The target is a bacterial nucleotidyltransferase substrate binding protein: MNAQNAKRRFDDLDRALAWLEEALAIPADAPLAIDGTIQRYEFVFELCWKAMKALFELEAPAAELGTPRAVIKAAFAAGWIDDETAWLDLLDMRNATSHTYREALARDVYRRIALHFPMLKAATQQLKLRLPR

The starting binder is a 118-residue nanobody, numbered sequentially along its chain: QVQLVESGGGLVRPGGSLRLSCAASGSISGLGEMGWYRQAPGKQRELVARILMEPFTDYADSVKGRFTISRDNAKNAVYLQMNSLKPEDTAVYYCNAAEEIYSDDSYWGQGTQVTVSS

The site lies on the target's helices. Its Ala16, Trp19, Phe43 and Leu47 form a hydrophobic patch, accompanied by the charged Arg8, Arg9, Asp12, Arg15, Glu46 and Lys50. All structures and binding outcomes here are computational estimates, and none has been measured.

The binder's CDR2 loop covers much of the patch with Leu52, Met53, Pro55 and Phe56, while its Arg50 and Asp58 form salt bridges with target Asp12 and Arg15, respectively. In CDR3, Glu100 pairs with target Lys50, and Ile101 and Tyr102 lie against target Leu47 and Lys50. Each design is made from the running best, initially this nanobody.

Next to the running best, the design with serine in place of Asp58 and arginine in place of Tyr102 is predicted to bind far worse. The mutations remove a salt bridge to target Arg15 and a ring that hydrogen-bonds to target Asp12, and they make the binder more positive opposite several basic residues. The complex cannot be modelled reliably, so the new contacts are unknown and neither mutation can be singled out.

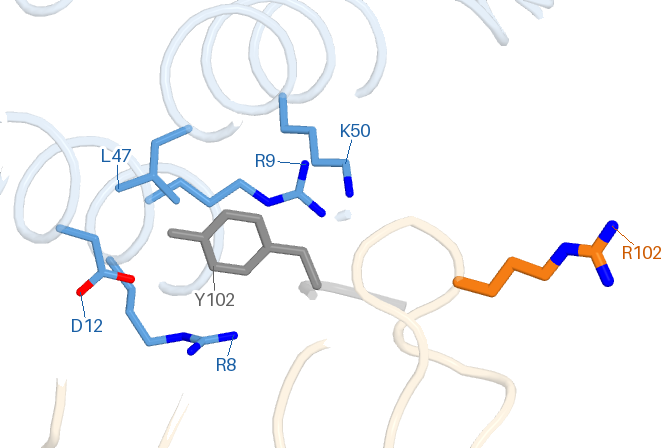
Arginine (orange) in place of Tyr102 (gray) is laid onto the earlier design's pose, with target Arg8, Arg9, Asp12, Leu47 and Lys50 in blue. Only one of the repeated predictions is pictured each time, with dashes for its possible hydrogen bonds; the description keeps to bonds found in a majority of the models.

With methionine in place of Phe56, predicted binding stays about level. The flexible chain keeps the ring's contacts with target Arg15, Ala16 and Phe43 and trades Trp19 for Asp12, while binder Ile101 gains contact with target Phe43. An aromatic ring seems dispensable here, but the mutation is not carried forward.

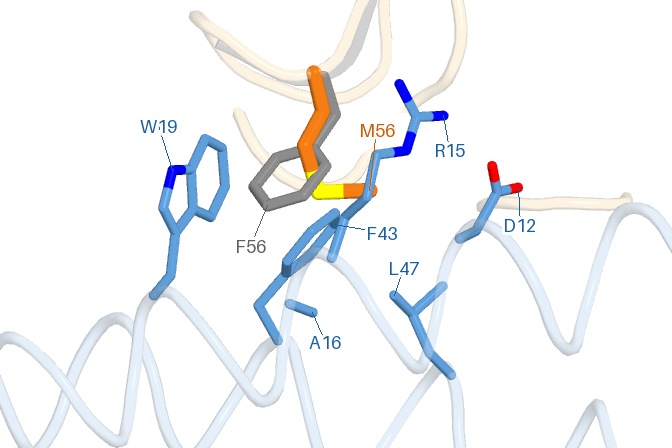
Methionine in place of Phe56 is shown with target Asp12, Arg15, Ala16, Trp19 and Phe43.

The design with aspartate in place of Met53 and phenylalanine in place of Tyr102 shows greatly reduced binding in the prediction. Methionine rests on target Trp19 and Phe43, whereas aspartate finds no lasting partner, as might be expected of a charge facing hydrophobic rings. Phenylalanine keeps much of the tyrosine's packing but loses its hydrogen bond to target Asp12. Either loss could contribute.

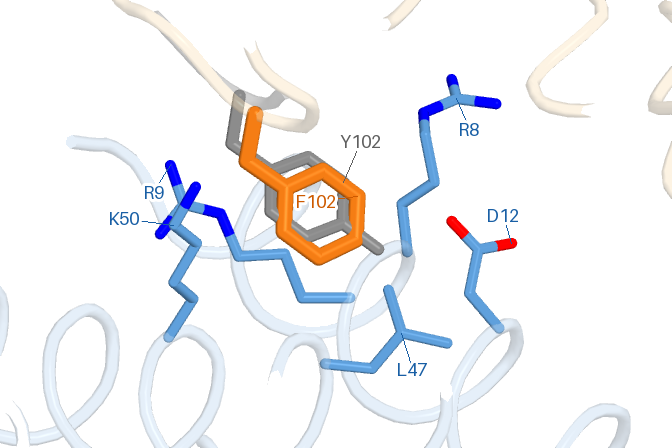
Phenylalanine in place of Tyr102 is shown with target Arg8, Arg9, Asp12, Leu47 and Lys50.

For predicted binding, phenylalanine in place of Tyr102 on its own is very harmful. The ring still lies against target Arg9, Leu47 and Lys50, and the backbone hydrogen bond to Arg9 survives. Gone are the contact with target Arg8 and the hydrogen bond to Asp12, which now meets a nonpolar ring. Binder Asp104 also comes near the like-charged target Glu57. Since the mutation removes only a hydroxyl, that group appears to matter a great deal.

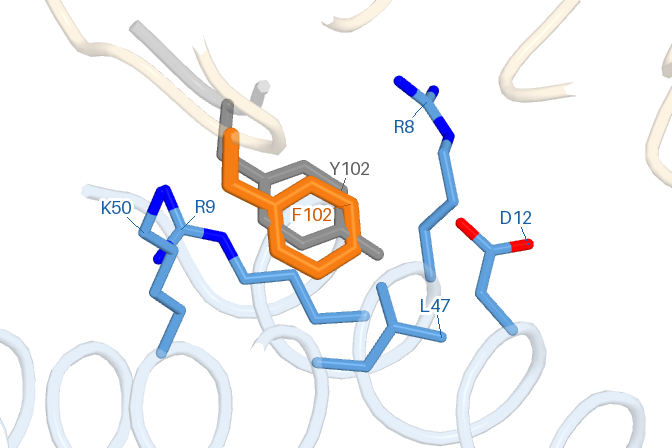
Phenylalanine in place of Tyr102 appears among target Arg8, Arg9, Asp12, Leu47 and Lys50.

For isoleucine in place of Met53, the computed verdict is little change. Both side chains cover target Trp19 and Phe43, suggesting that this part of the patch accepts hydrophobic residues of different shapes. The running best keeps methionine.

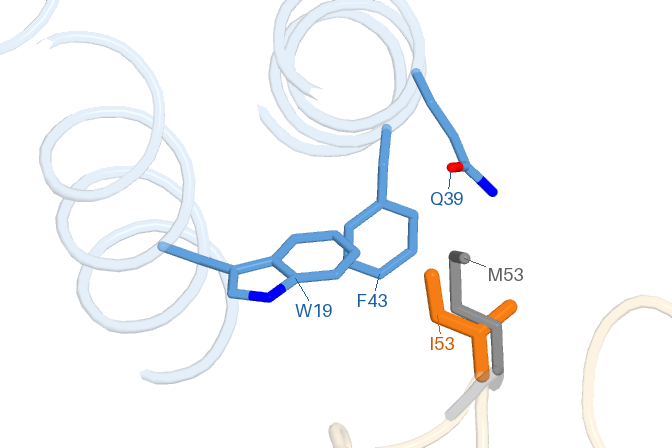
Isoleucine in place of Met53 is shown with target Trp19, Gln39 and Phe43.

Introducing arginine in place of Tyr102 alone sharply lowers predicted affinity. The tyrosine's packing and hydrogen bonds disappear, and arginine makes no consistent contact with the target. Repulsion from target Arg8, Arg9 and Lys50 may add to the cost of losing the ring and hydroxyl. A new contact between binder Leu52 and target Asp12 does not compensate.

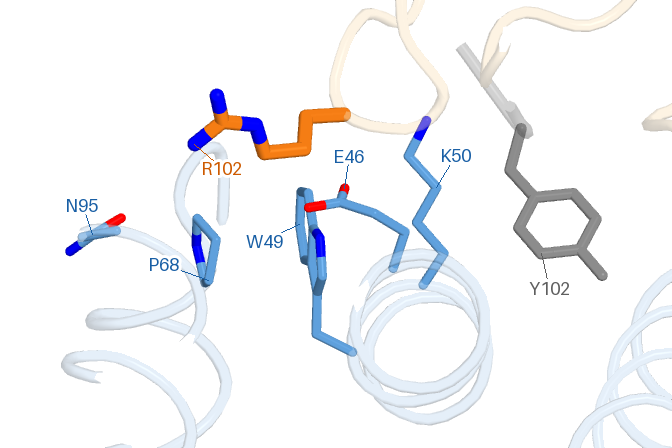
Arginine in place of Tyr102 is shown with the old binder laid onto the new pose, alongside target Glu46, Trp49, Lys50, Pro68 and Asn95.

Compared with the running best, the design with tyrosine in place of Phe56 and asparagine in place of Asp58 is expected to bind much more weakly. Tyrosine keeps target Ala16, Trp19 and Phe43 but loses Arg15. The neutral asparagine only grazes target Asp12 and Arg15, with no salt bridge, and binder Arg50 stops resting on target Arg8. Both mutated positions loosen their hold on target Arg15, a plausible cause, though their shares cannot be separated.

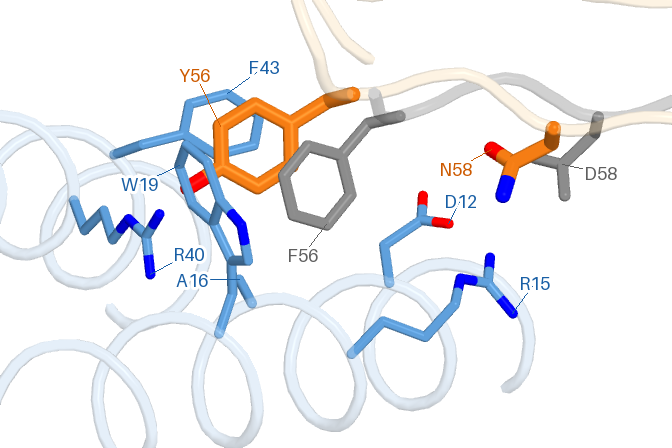
Tyrosine in place of Phe56 and asparagine in place of Asp58 appear with target Asp12, Arg15, Ala16, Trp19 and Phe43.

With tyrosine in place of Phe56 and phenylalanine in place of Ile101, modelled binding falls steeply. Tyrosine retains the old packing and adds a hydrogen bond to the backbone of target Arg15. Binder Phe101 reaches target Phe43 and keeps Glu46, but no longer nestles against Leu47 or Lys50, although its backbone bond to Lys50 remains. The cost could come from that lost packing, from a hydroxyl at the hydrophobic patch, or from both.

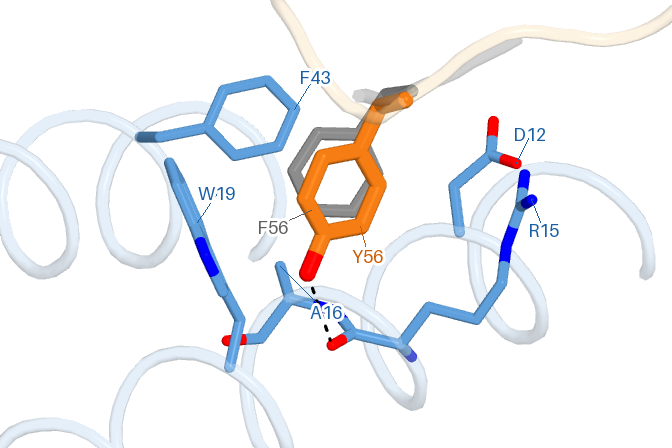
Tyrosine in place of Phe56 is shown with target Asp12, Arg15, Ala16, Trp19 and Phe43.

The design with isoleucine in place of Phe56 shows improved predicted binding and becomes the running best. Isoleucine holds target Arg15, Ala16 and Phe43 while giving up Trp19, and binder Leu52 gains contact with target Asp12. Methionine also gives up that tryptophan, without benefit, so the gain may reflect how a compact, branched side chain fits against the helices.

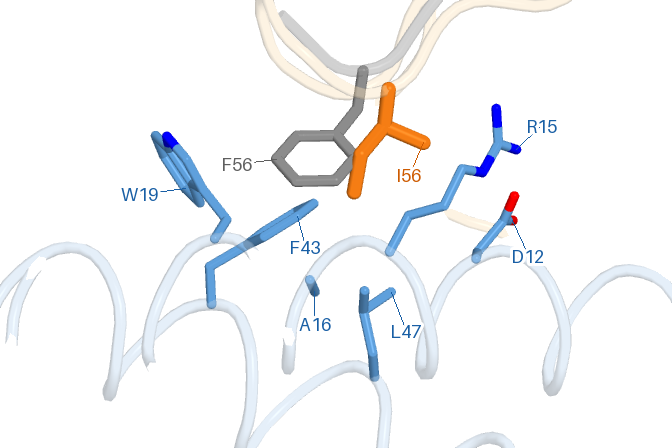
Isoleucine in place of Phe56 is shown with target Asp12, Arg15, Ala16, Trp19 and Phe43.

For computed binding, glutamate in place of Asp58 is of little consequence. The longer acid forms a salt bridge with target Arg8 instead of Arg15 and no longer sits near the negative Asp12. Elsewhere, binder Arg50 is relieved of its closeness to target Arg15, while binder Ile101 loses its backbone bond to target Lys50. These changes may roughly cancel, and aspartate stays.

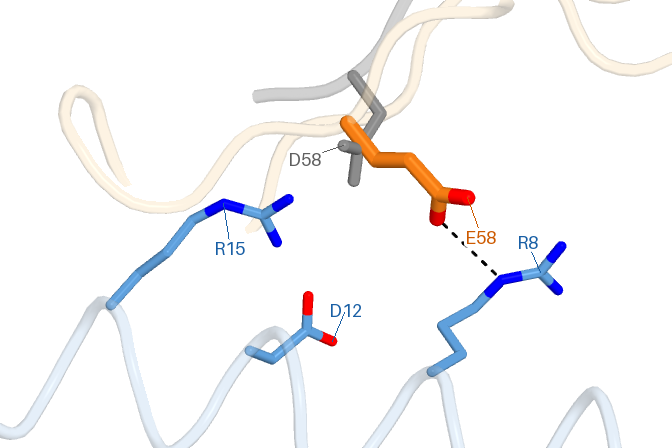
Glutamate in place of Asp58 is shown with target Arg8, Asp12 and Arg15.

For tryptophan in place of Leu52, the predicted effect is strongly detrimental. Tryptophan touches target Asp12 and Phe43 just as leucine does, but its neighbours suffer: binder Ile56 loses contact with target Arg15, and binder Asp58 loses its salt bridge to the same residue. The bulky ring probably disturbs how CDR2 sits on that helix.

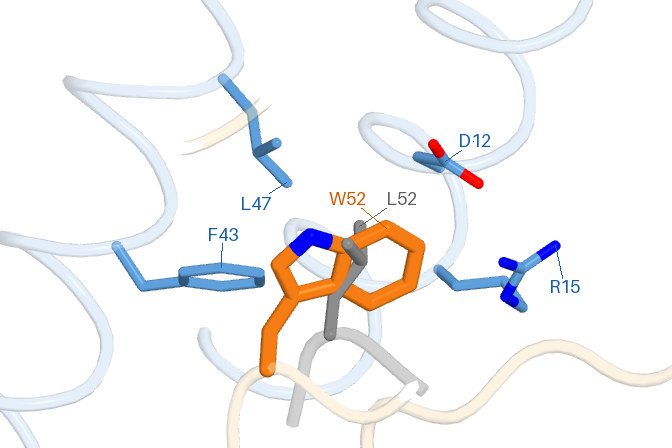
Tryptophan in place of Leu52 appears with target Asp12, Arg15, Phe43 and Leu47.

Putting glutamine in place of Tyr102 lowers the expected affinity. Glutamine still lies against target Arg9 and Leu47 and makes a backbone hydrogen bond to Arg9, but it loses the Lys50 contact and the bond to Asp12. Being polar is apparently not enough without the reach and broad surface of tyrosine.

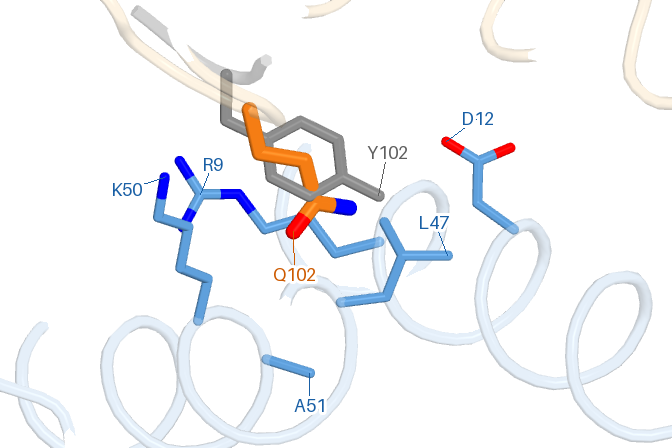
Glutamine in place of Tyr102 is shown with target Arg9, Asp12, Leu47, Lys50 and Ala51.

Next to the running best, the design with leucine in place of Pro55 and tryptophan in place of Tyr102 is modelled as binding far worse. Leucine meets target Trp19 as proline does. Tryptophan keeps the tyrosine's partners, including a hydrogen bond to target Asp12, and adds Ala51. The contacts do not explain the drop, and either mutation could be responsible.

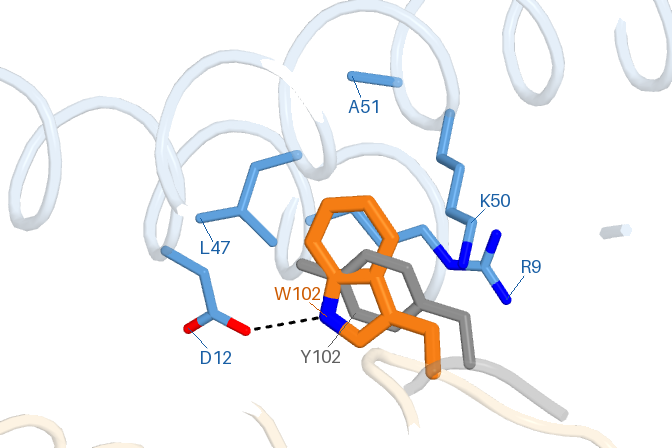
Tryptophan in place of Tyr102 is shown with target Arg9, Asp12, Leu47, Lys50 and Ala51.

With isoleucine in place of Glu100, predicted binding goes down. In the running best the glutamate now only brushes target Lys50, and isoleucine does the same, while binder Leu31 gains contact with target Phe43. These contacts offer no clear cause, though a branched hydrophobic residue may be ill suited to this polar edge.

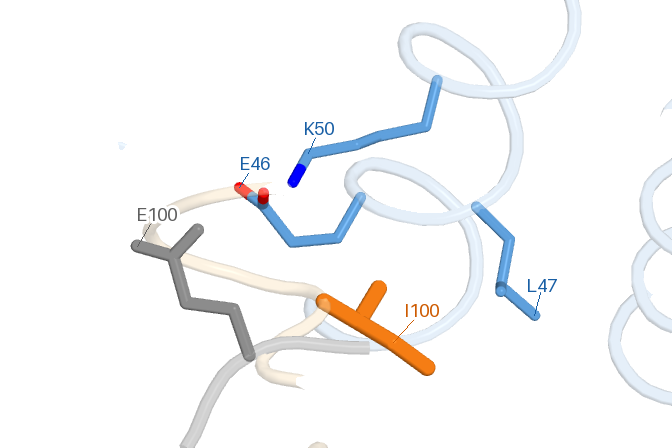
Isoleucine in place of Glu100 appears with target Glu46, Leu47 and Lys50.

The design with isoleucine in place of Asp58 shows much weaker computed binding. The salt bridge to target Arg15 gives way to glancing contact with Arg8 and Asp12, and binder Leu52 comes off target Asp12. Given that glutamate is tolerated, this position seems to need an acid that can pair with one of the target's arginines.

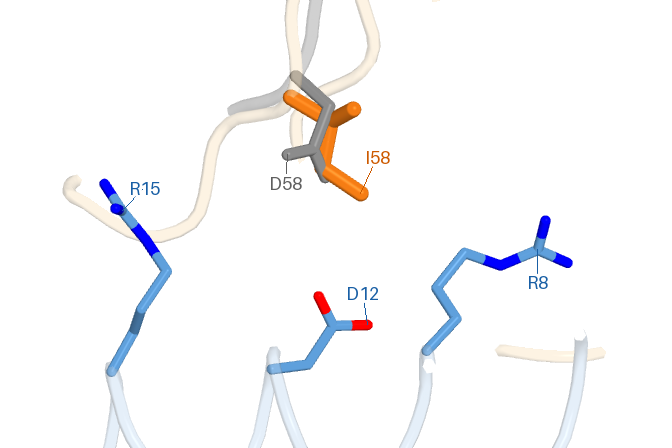
Isoleucine in place of Asp58 is shown with target Arg8, Asp12 and Arg15.

For predicted binding, serine in place of Glu100 together with phenylalanine in place of Ile101 is beneficial, and both mutations enter the running best. Serine, like glutamate, hardly reaches target Lys50. Phenylalanine gives up packing against that lysine but keeps the backbone bond to it, and spreads across target Phe43, Glu46 and Leu47. Broader coverage of the patch may help, since in the earlier pairing with binder Tyr56 the same ring misses target Leu47. Neither mutation is tested alone, so the credit belongs to the pair.

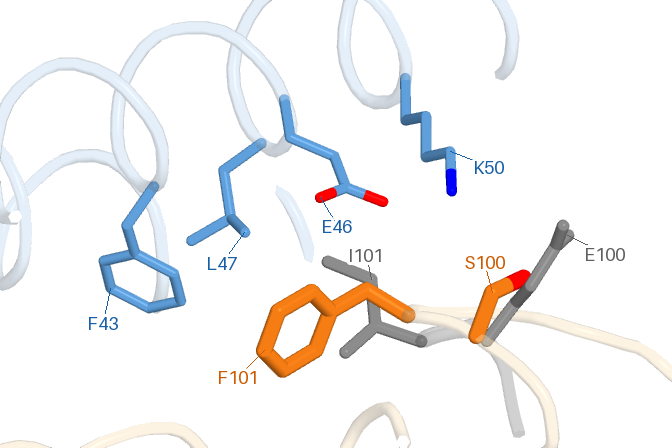
Serine in place of Glu100 and phenylalanine in place of Ile101 appear with target Phe43, Glu46, Leu47 and Lys50.

For glutamine in place of Tyr102 on this new background, the computed verdict is a large loss. Glutamine makes a backbone hydrogen bond to target Arg9 but packs only against Leu47, where tyrosine also covers Arg9 and Lys50. The bond to target Asp12 is again missing, and the remodelled neighbours in CDR3 apparently cannot make up for it.

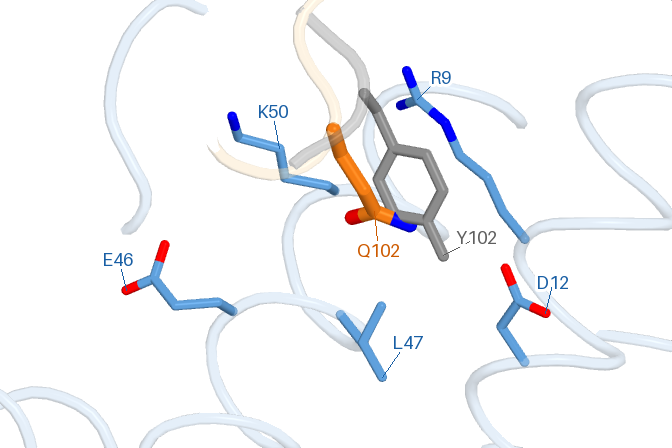
Glutamine in place of Tyr102 is shown with target Arg9, Asp12, Glu46, Leu47 and Lys50.

Introducing glutamine in place of Asp58 lowers predicted affinity. Glutamine leans on target Arg8, and binder Ile56 gains contact with target Asp12, but the salt bridge to target Arg15 is lost. That charge pair seems to be worth more than escaping the like charge of target Asp12.

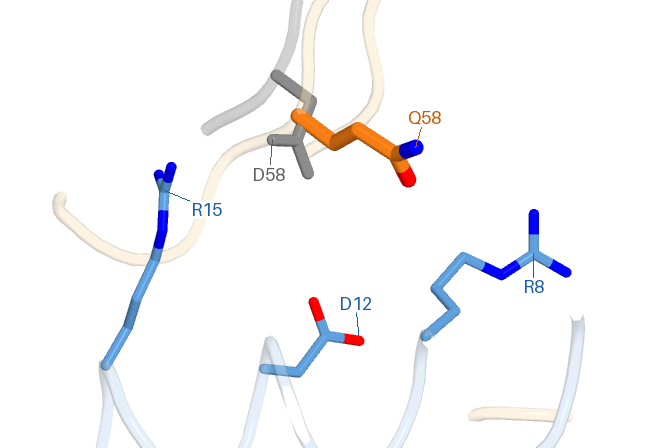
Glutamine in place of Asp58 is shown with target Arg8, Asp12 and Arg15.

The best design overall carries isoleucine in place of Phe56, serine in place of Glu100 and phenylalanine in place of Ile101. Its interface is modelled with confidence, and it is predicted to bind far better than the starting nanobody: QVQLVESGGGLVRPGGSLRLSCAASGSISGLGEMGWYRQAPGKQRELVARILMEPITDYADSVKGRFTISRDNAKNAVYLQMNSLKPEDTAVYYCNAAESFYSDDSYWGQGTQVTVSS

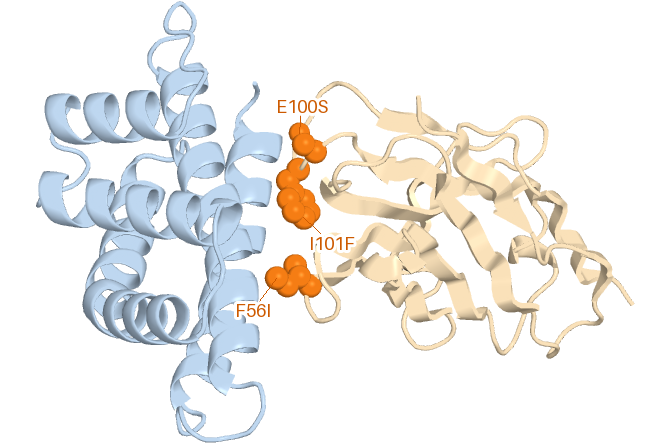
The whole final complex is shown with the target in pale blue, the binder in pale orange and the side chains that differ from the start as orange spheres.

Against this target, the predictions favor hydrophobic coverage of the patch supported by specific polar contacts. In CDR2, that means a moderately sized leucine at 52, methionine or isoleucine at 53, isoleucine at 56, and an acid at 58 to meet a target arginine. Binder Arg50, Pro55 and the backbone of Thr57 also contact the target, though their importance is not tested separately. In CDR3, the predictions favor Ser100 paired with Phe101, and above all Tyr102, whose ring lies on target Arg9, Leu47 and Lys50 while its hydroxyl bonds to Asp12.

They disfavor phenylalanine, glutamine or arginine at binder position 102, an uncharged residue at 58, tryptophan at 52 and isoleucine at 100. Aspartate at 53, leucine at 55, tyrosine at 56 and tryptophan at 102 also call for caution, although each appears only alongside another mutation.